Editing a minibinder against shikimate kinase

The starting design is a helical minibinder of 65 residues that rests its second and third helices against shikimate kinase from Planctomycetaceae.

Target sequence: MIVSLIGYRGCGKSSLAPLIAERLHWRAVDSDRLIEEQAGCTIADIFKSHGEPEFRKIEAEILAQLFNEDQLVIATGGGAILNSQTCELMRHAGPVFWLSAPTEELIRRLTQDVSTTETRPALTDLKFEEEIRTVLQNRIPVYQAVSDFEVSTAGRTLTDLVDDILQLIQGWTPQSRTAIKEHTS

Starting binder sequence: SEQEFLEEVLRRFNKEELEIFIDILNMMQEIVHKEPSTKETEKIDDILQQIWAAALKIKTELLRQ

The two are predicted to dock like this:
Amino acid sequence: MIVSLIGYRGCGKSSLAPLIAERLHWRAVDSDRLIEEQAGCTIADIFKSHGEPEFRKIEAEILAQLFNEDQLVIATGGGAILNSQTCELMRHAGPVFWLSAPTEELIRRLTQDVSTTETRPALTDLKFEEEIRTVLQNRIPVYQAVSDFEVSTAGRTLTDLVDDILQLIQGWTPQSRTAIKEHTS
Amino acid sequence: SEQEFLEEVLRRFNKEELEIFIDILNMMQEIVHKEPSTKETEKIDDILQQIWAAALKIKTELLRQ
């Protein structure tokens, strides 16, 4: 069984995956870090040298290999769900957790990385925020369709989140997706 | 909304029809991903992803019945 974490940047996938895996006595993998390790350069360098389509192909191939493993918690890249075949492999490998937060909370988390000494946002910051809202709004239906569980991260500790996710993993079976009312069909 | 309209149309499909449709959407996305990324191919990919997500949602609802 493989546990997959999906969600937008800043939702907590990279922080939660190792903690969940530790409690399960499993391994954790951050797919973006694995891509960079195998490429010998950053994802930004891959984009510059080969473009986004080549990165998405590499991402899909690495994730497909990971989904053949066992006893693994995967923190996926925020755009991994853009490939529908990757989503199907992910769902067949085990439970999928969407780590969510309100859009404004995610914007606040991401804009704090760029605000070192600011009094007010610049006009380009407002355009950056609107781009995040647009991207996230387009992705939410996909996160909802792919995931078995939505776990809201806003205002919660990592410990409480891990405990909730572990309890949901314990209750999950492959039949929860393919379960049909056989006695009614 | 466009999402709600797509879902209403897709609810007219049975499980087998939805599986075939999802397979077609996967093949179409693969074709688009082989093309150079442009503003036009990104729009097509986004549309395909929205339709795919709606189809997956409806298939999941059928399996839970």

All structures and binding outcomes here are computer predictions, not measurements.

On the binder's second helix, Asn26 hydrogen-bonds to the target's Ser84 and Glu88, while Gln29 lies against Asn83 and bonds to Ser84 and the backbone at Leu82 and Ser84. Binder Ser37, in a loop, meets the target's Pro53. On the third helix, binder Gln49 bonds to the backbone of target Ile81 and rests against Leu82 and Val142. Binder Trp52 covers the target's Ser84, Cys87 and Val146, binder Ala53 meets Val142, and binder Leu56 meets Arg91 and Ala145. Each round edits the best design so far and is compared with it.

What happens when binder Glu19, on the second helix, changes to Arg?

Prediction: The variant is a poorer predicted binder and is set aside. Glu19 has no lasting contact with the target, and the Arg variant cannot be placed reliably. The edit reverses a charge, but the contacts do not explain the result.

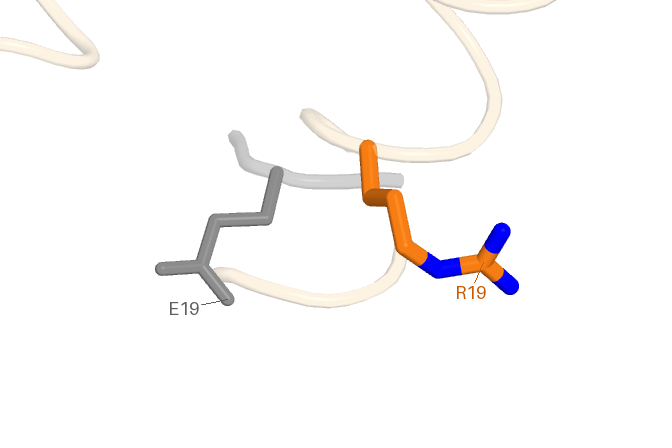
Glu19 to Arg, with no target residue near enough to draw; close-ups show the old side chain in gray, the new in orange and target residues in blue. These views use one predicted model apiece and draw its polar contacts as dashes; the text follows the consensus of the predictions, so the two can differ.

How does the binder fare with Ile22 to Val, on the same helix?

Prediction: The edit is predicted to destabilize the complex and is dropped. Ile22 only grazes the target's Glu88, and with Val the binder's position becomes uncertain. Val is one carbon smaller, so it may fall short of a surface that Ile just reaches.

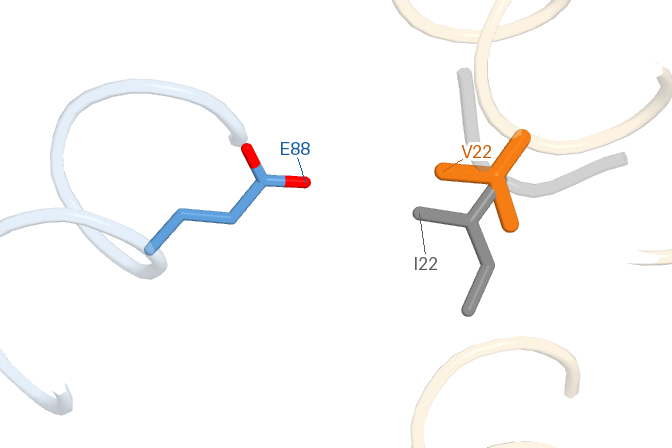
Ile22 to Val, beside target Glu88.

What follows from Asn26 to Tyr together with Ser37 to Ala?

Prediction: The pair is predicted to be harmful, and neither edit stays. No dependable arrangement emerges to replace Asn26's hydrogen bonds to target Ser84 and Glu88 or Ser37's contact with Pro53. Tyr may be too bulky here, but the two effects cannot be separated.

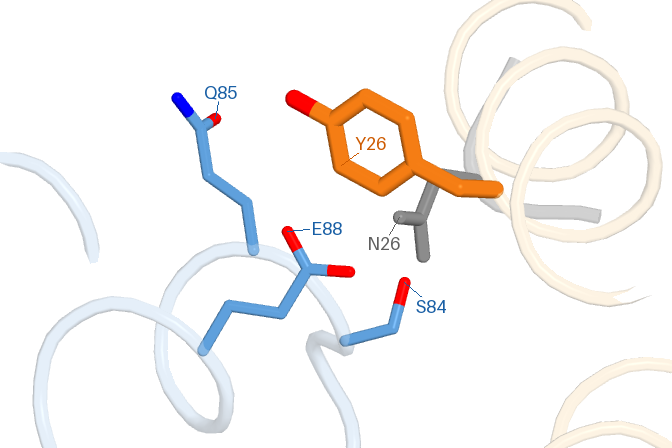
Asn26 to Tyr, with target Ser84, Gln85 and Glu88.

What does Ile22 to Lys do?

Prediction: This gives a poorer predicted binder, so Ile22 remains. Lys could in principle pair with the target's Glu88, yet the variant finds no well-defined position. Taken with the Val result, this suggests that the site prefers a nonpolar side chain of Ile's reach.

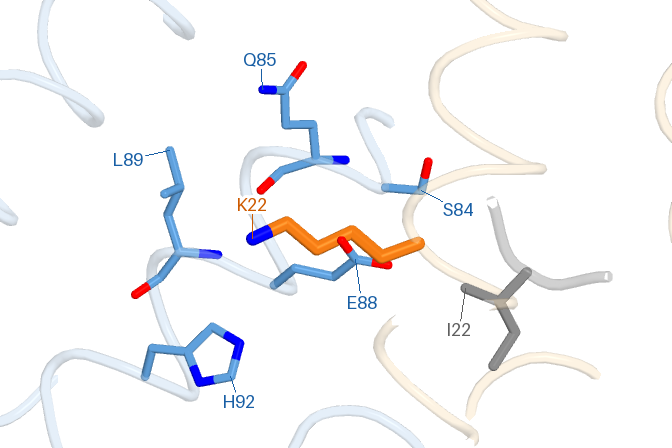
Ile22 to Lys, laid onto the earlier design's pose, with target Ser84, Gln85, Glu88, Leu89 and His92.

What is the effect of His33 to Phe, late in the second helix?

Prediction: Phe is predicted to destabilize the complex and is not kept. His33 brushes the target's Leu82 and Asn83, whereas the Phe variant's placement is unclear. A larger, wholly nonpolar ring may suit this partly polar edge less well.

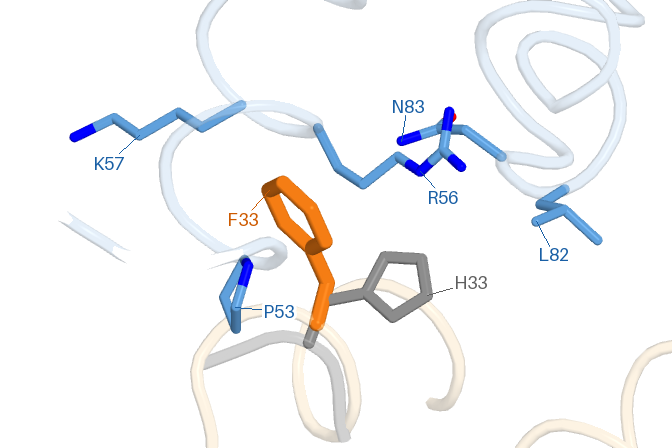
His33 to Phe, laid onto the earlier design's pose, with target Pro53, Arg56, Lys57, Leu82 and Asn83.

What comes of Glu30 to Asn on the second helix, combined with Thr60 to Lys on the third?

Prediction: Together they are predicted to stabilize the complex, and both carry forward. Glu30 has no regular partner, while Asn30 lightly touches the target's Gln85. Thr60 only skims target Arg91, but the longer Lys hydrogen-bonds to the backbone of Ala145 and Ser147, at the price of bringing its positive charge near Arg91.

Elsewhere, binder Gln49 gains contact with Ser84, including a backbone hydrogen bond, and binder Gln29 loses its contact with Asn83. The new bonds plausibly outweigh the repulsion, though neither edit can be credited alone.

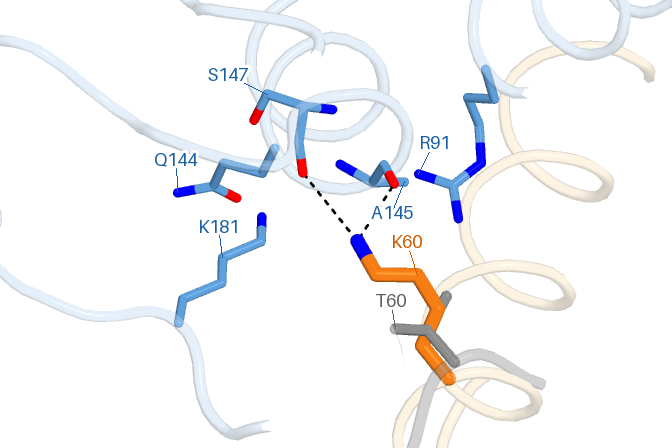
Thr60 to Lys, with target Arg91, Gln144, Ala145, Ser147 and Lys181.

How does Arg64 to Tyr, near the binder's C terminus, turn out?

Prediction: It is predicted to be very harmful and is discarded. Arg64 has only a glancing contact with target Ile180, and the Tyr variant cannot be positioned with confidence. So faint a contact does not account for so large an effect.

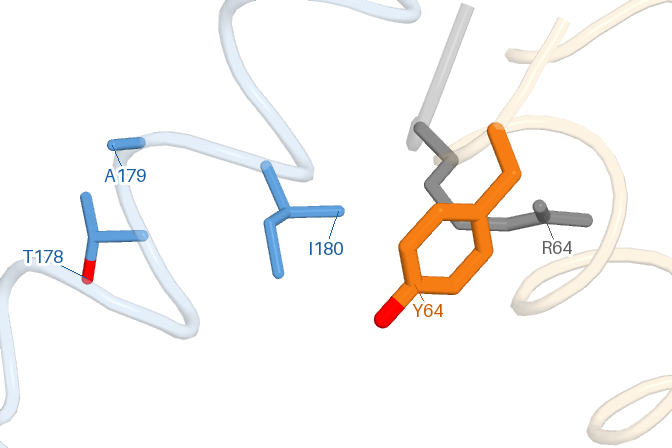
Arg64 to Tyr, with target Thr178, Ala179 and Ile180.

What about Ala53 to Val, in the middle of the third helix?

Prediction: The result is a poorer predicted binder, and Ala stays. Ala53 sits against the target's Val142, while Val leaves the fit unresolved. Its branched side chain may crowd a close approach, and Val also favors helices less than Ala does.

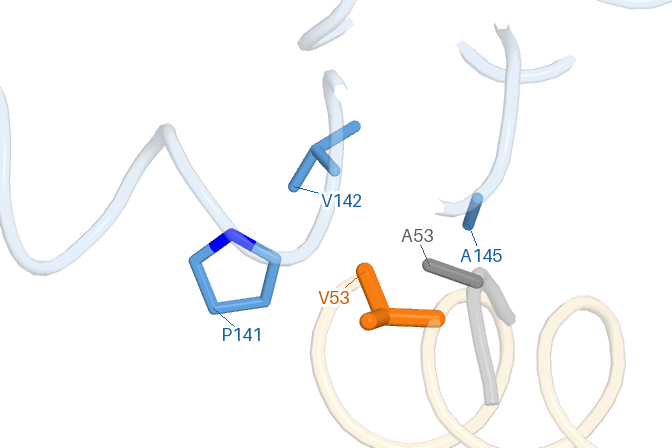
Ala53 to Val, with target Pro141, Val142 and Ala145.

What happens with Asp45 to Gly, earlier in that helix?

Prediction: This edit is predicted to destabilize the complex severely, so it is left behind. Asp45 makes only slight contact with target Leu82, and the Gly variant has no reliable placement. Flexible Gly may loosen the helix that presents binder residues 49, 52 and 53.

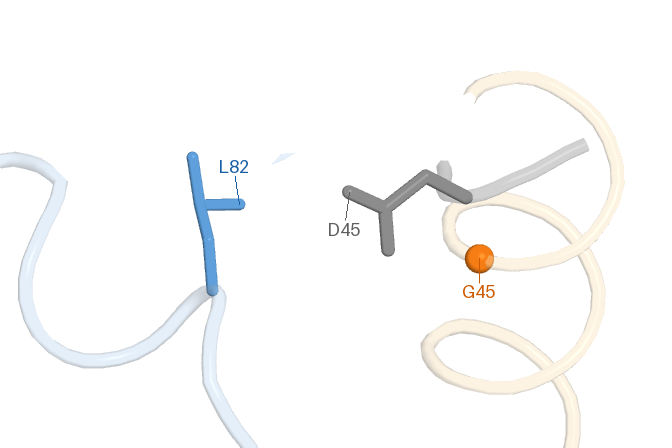
Asp45 to Gly, beside target Leu82.

How does the complex respond to Gln49 to Lys?

Prediction: The variant is a much poorer predicted binder and is dropped. Gln49 bonds to the backbone of target Ile81 and Ser84 and nestles against Leu82 and Ser84. With Lys, no trustworthy arrangement appears, perhaps because a charge is costly to bury beside nonpolar residues.

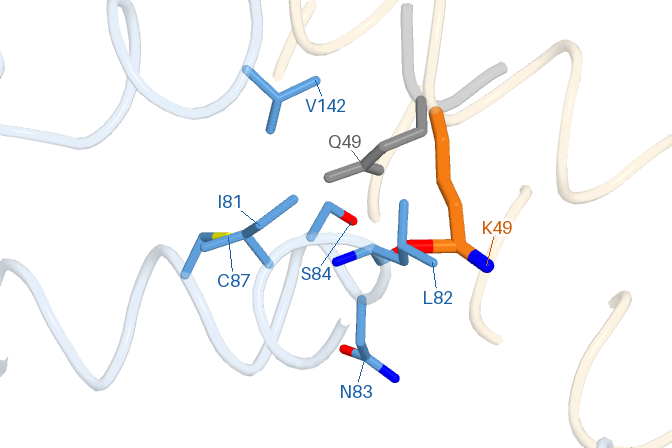
Gln49 to Lys, with target Ile81, Leu82, Asn83, Ser84, Cys87 and Val142.

What do Asn30 to Gln and Lys60 to Arg do together?

Prediction: They are predicted to be very harmful, so Asn30 and Lys60 remain. The light touch on target Gln85 and the backbone bonds to Ala145 and Ser147 give way to an uncertain pose. Both edits keep the general chemistry but add size, which may spoil the fit at either site or both.

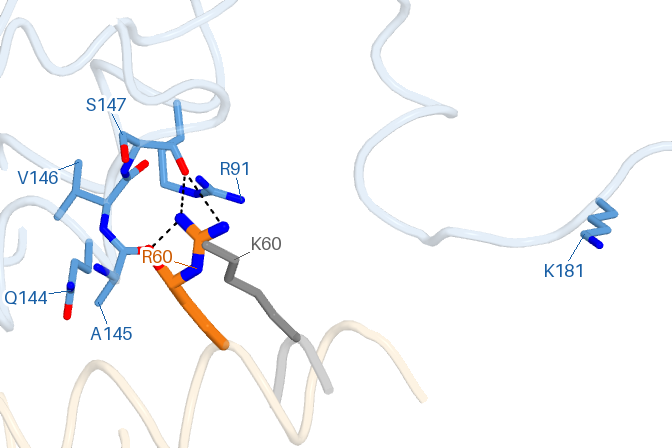
Lys60 to Arg, with target Arg91, Gln144, Ala145, Val146, Ser147 and Lys181.

What is the outcome of Trp52 to Phe, on the third helix?

Prediction: Phe makes a better predicted binder and is adopted. At this stage Trp52 lies against the target's Ser84, Cys87, Glu88 and Val146. Phe keeps these contacts except Val146, which binder Leu56 takes up. The smaller ring may let the helix settle more snugly.

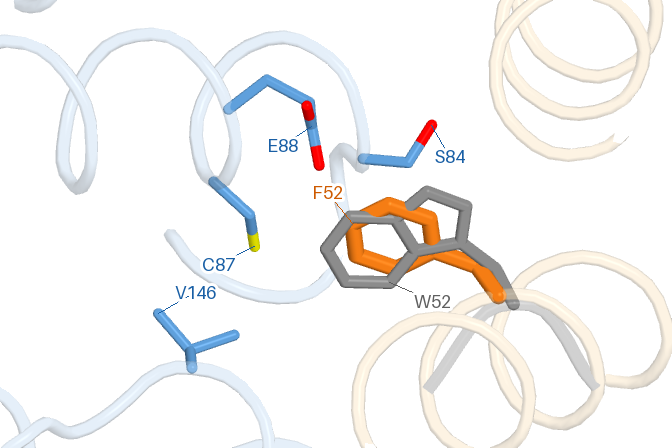
Trp52 to Phe, with target Ser84, Cys87, Glu88 and Val146.

What does Asn26 to Ile bring?

Prediction: It is predicted to stabilize the complex greatly and joins the best design so far. Ile trades Asn26's remaining hydrogen bond, to target Ser84, for close contact with Ser84, Gln85 and Glu88. Binder Ile22 now rests against Glu88, and binder Asn30 bonds to Gln85. Binder Gln49 loses its Ser84 contacts, and Lys60 is no longer close to target Arg91.

Polar residues also have carbon surfaces, and a compact nonpolar side chain seems to cover these well. The earlier Tyr, though paired with another edit, cautions against simply adding bulk.

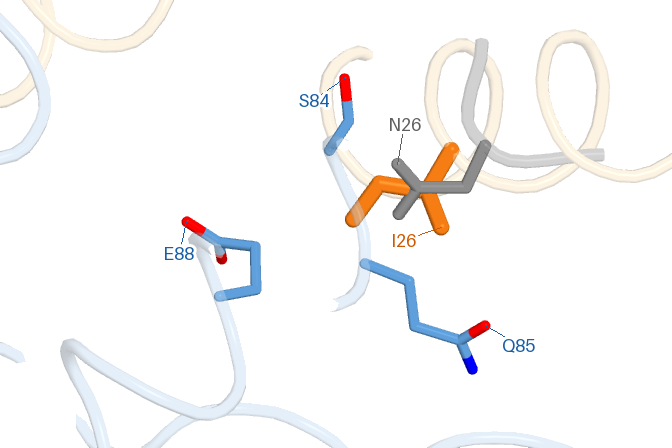
Asn26 to Ile, with target Ser84, Gln85 and Glu88.

How does the binder do with Gln49 to Leu?

Prediction: Leu is predicted to be helpful and is kept. It gives up Gln49's hydrogen bond to the backbone of target Ile81 but retains contact with Leu82 and Val142. Considered alongside Lys, this suggests that matching those nonpolar neighbors matters more than the bond.

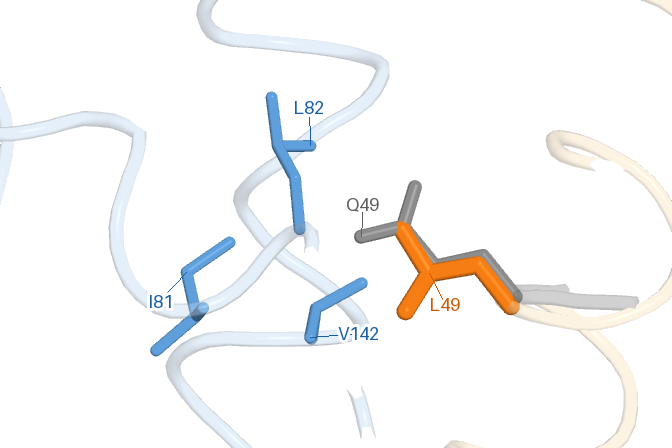
Gln49 to Leu, with target Ile81, Leu82 and Val142.

What happens when Glu19 to Arg is combined with Lys34 to Glu, both on the second helix?

Prediction: The pair is predicted to be harmless but brings no gain, so it is not carried forward. Neither position holds a consistent target contact before or after. Arg19 alone fares worse in the starting design, and the difference could reflect the offsetting charge of Glu34 or the edits adopted since.

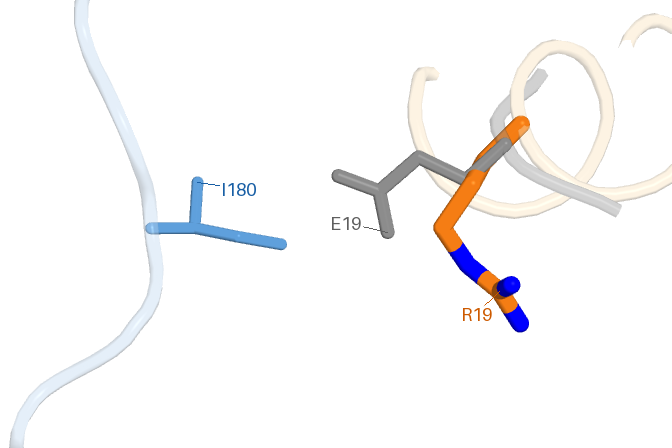
Glu19 to Arg, with target Ile180.

The best design overall carries Asn26 to Ile, Glu30 to Asn, Gln49 to Leu, Trp52 to Phe and Thr60 to Lys. It is a far better predicted binder than the start, with a confidently modelled interface.

Final binder sequence: SEQEFLEEVLRRFNKEELEIFIDILIMMQNIVHKEPSTKETEKIDDILLQIFAAALKIKKELLRQ

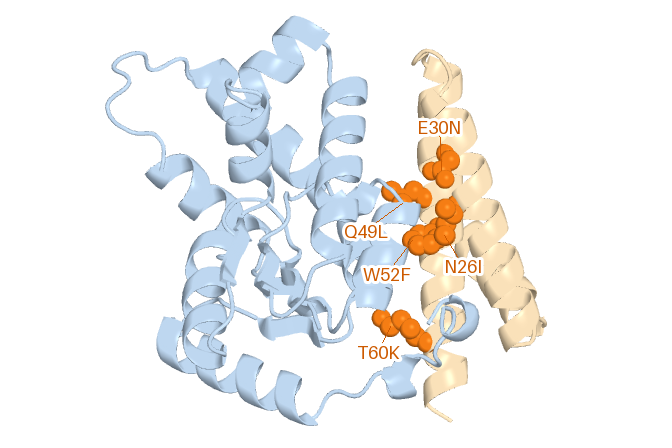
The final complex, with the target pale blue, the binder pale orange and side chains that differ from the start as orange spheres.

Against this target, the predictions favor a nonpolar core of moderately sized side chains. On the binder's second helix, Ile22 and Ile26 cover the target's Ser84, Gln85 and Glu88. On the third, Leu49 meets Leu82 and Val142, Phe52 meets Ser84, Cys87 and Glu88, small Ala53 fits against Val142, and Leu56 meets Arg91, Ala145 and Val146.

Around that core, they favor hydrogen-bonding side chains on the binder. Gln29 bonds to target Ser84 and the backbone at Leu82 and Ser84, Asn30 to Gln85, and Gln50 to the backbone of Asn138. Lys60 reaches the backbone of Gln144, Ala145 and Ser147, and is tolerated although the final model again puts it near Arg91.

The predictions argue against Lys at binder positions 22 and 49, a smaller residue at 22, a larger one at 53, Gly at 45, and enlarging 30 and 60 together. They also favor keeping His33 and Arg64 over Phe and Tyr, even though both lie at the fringe of the interface.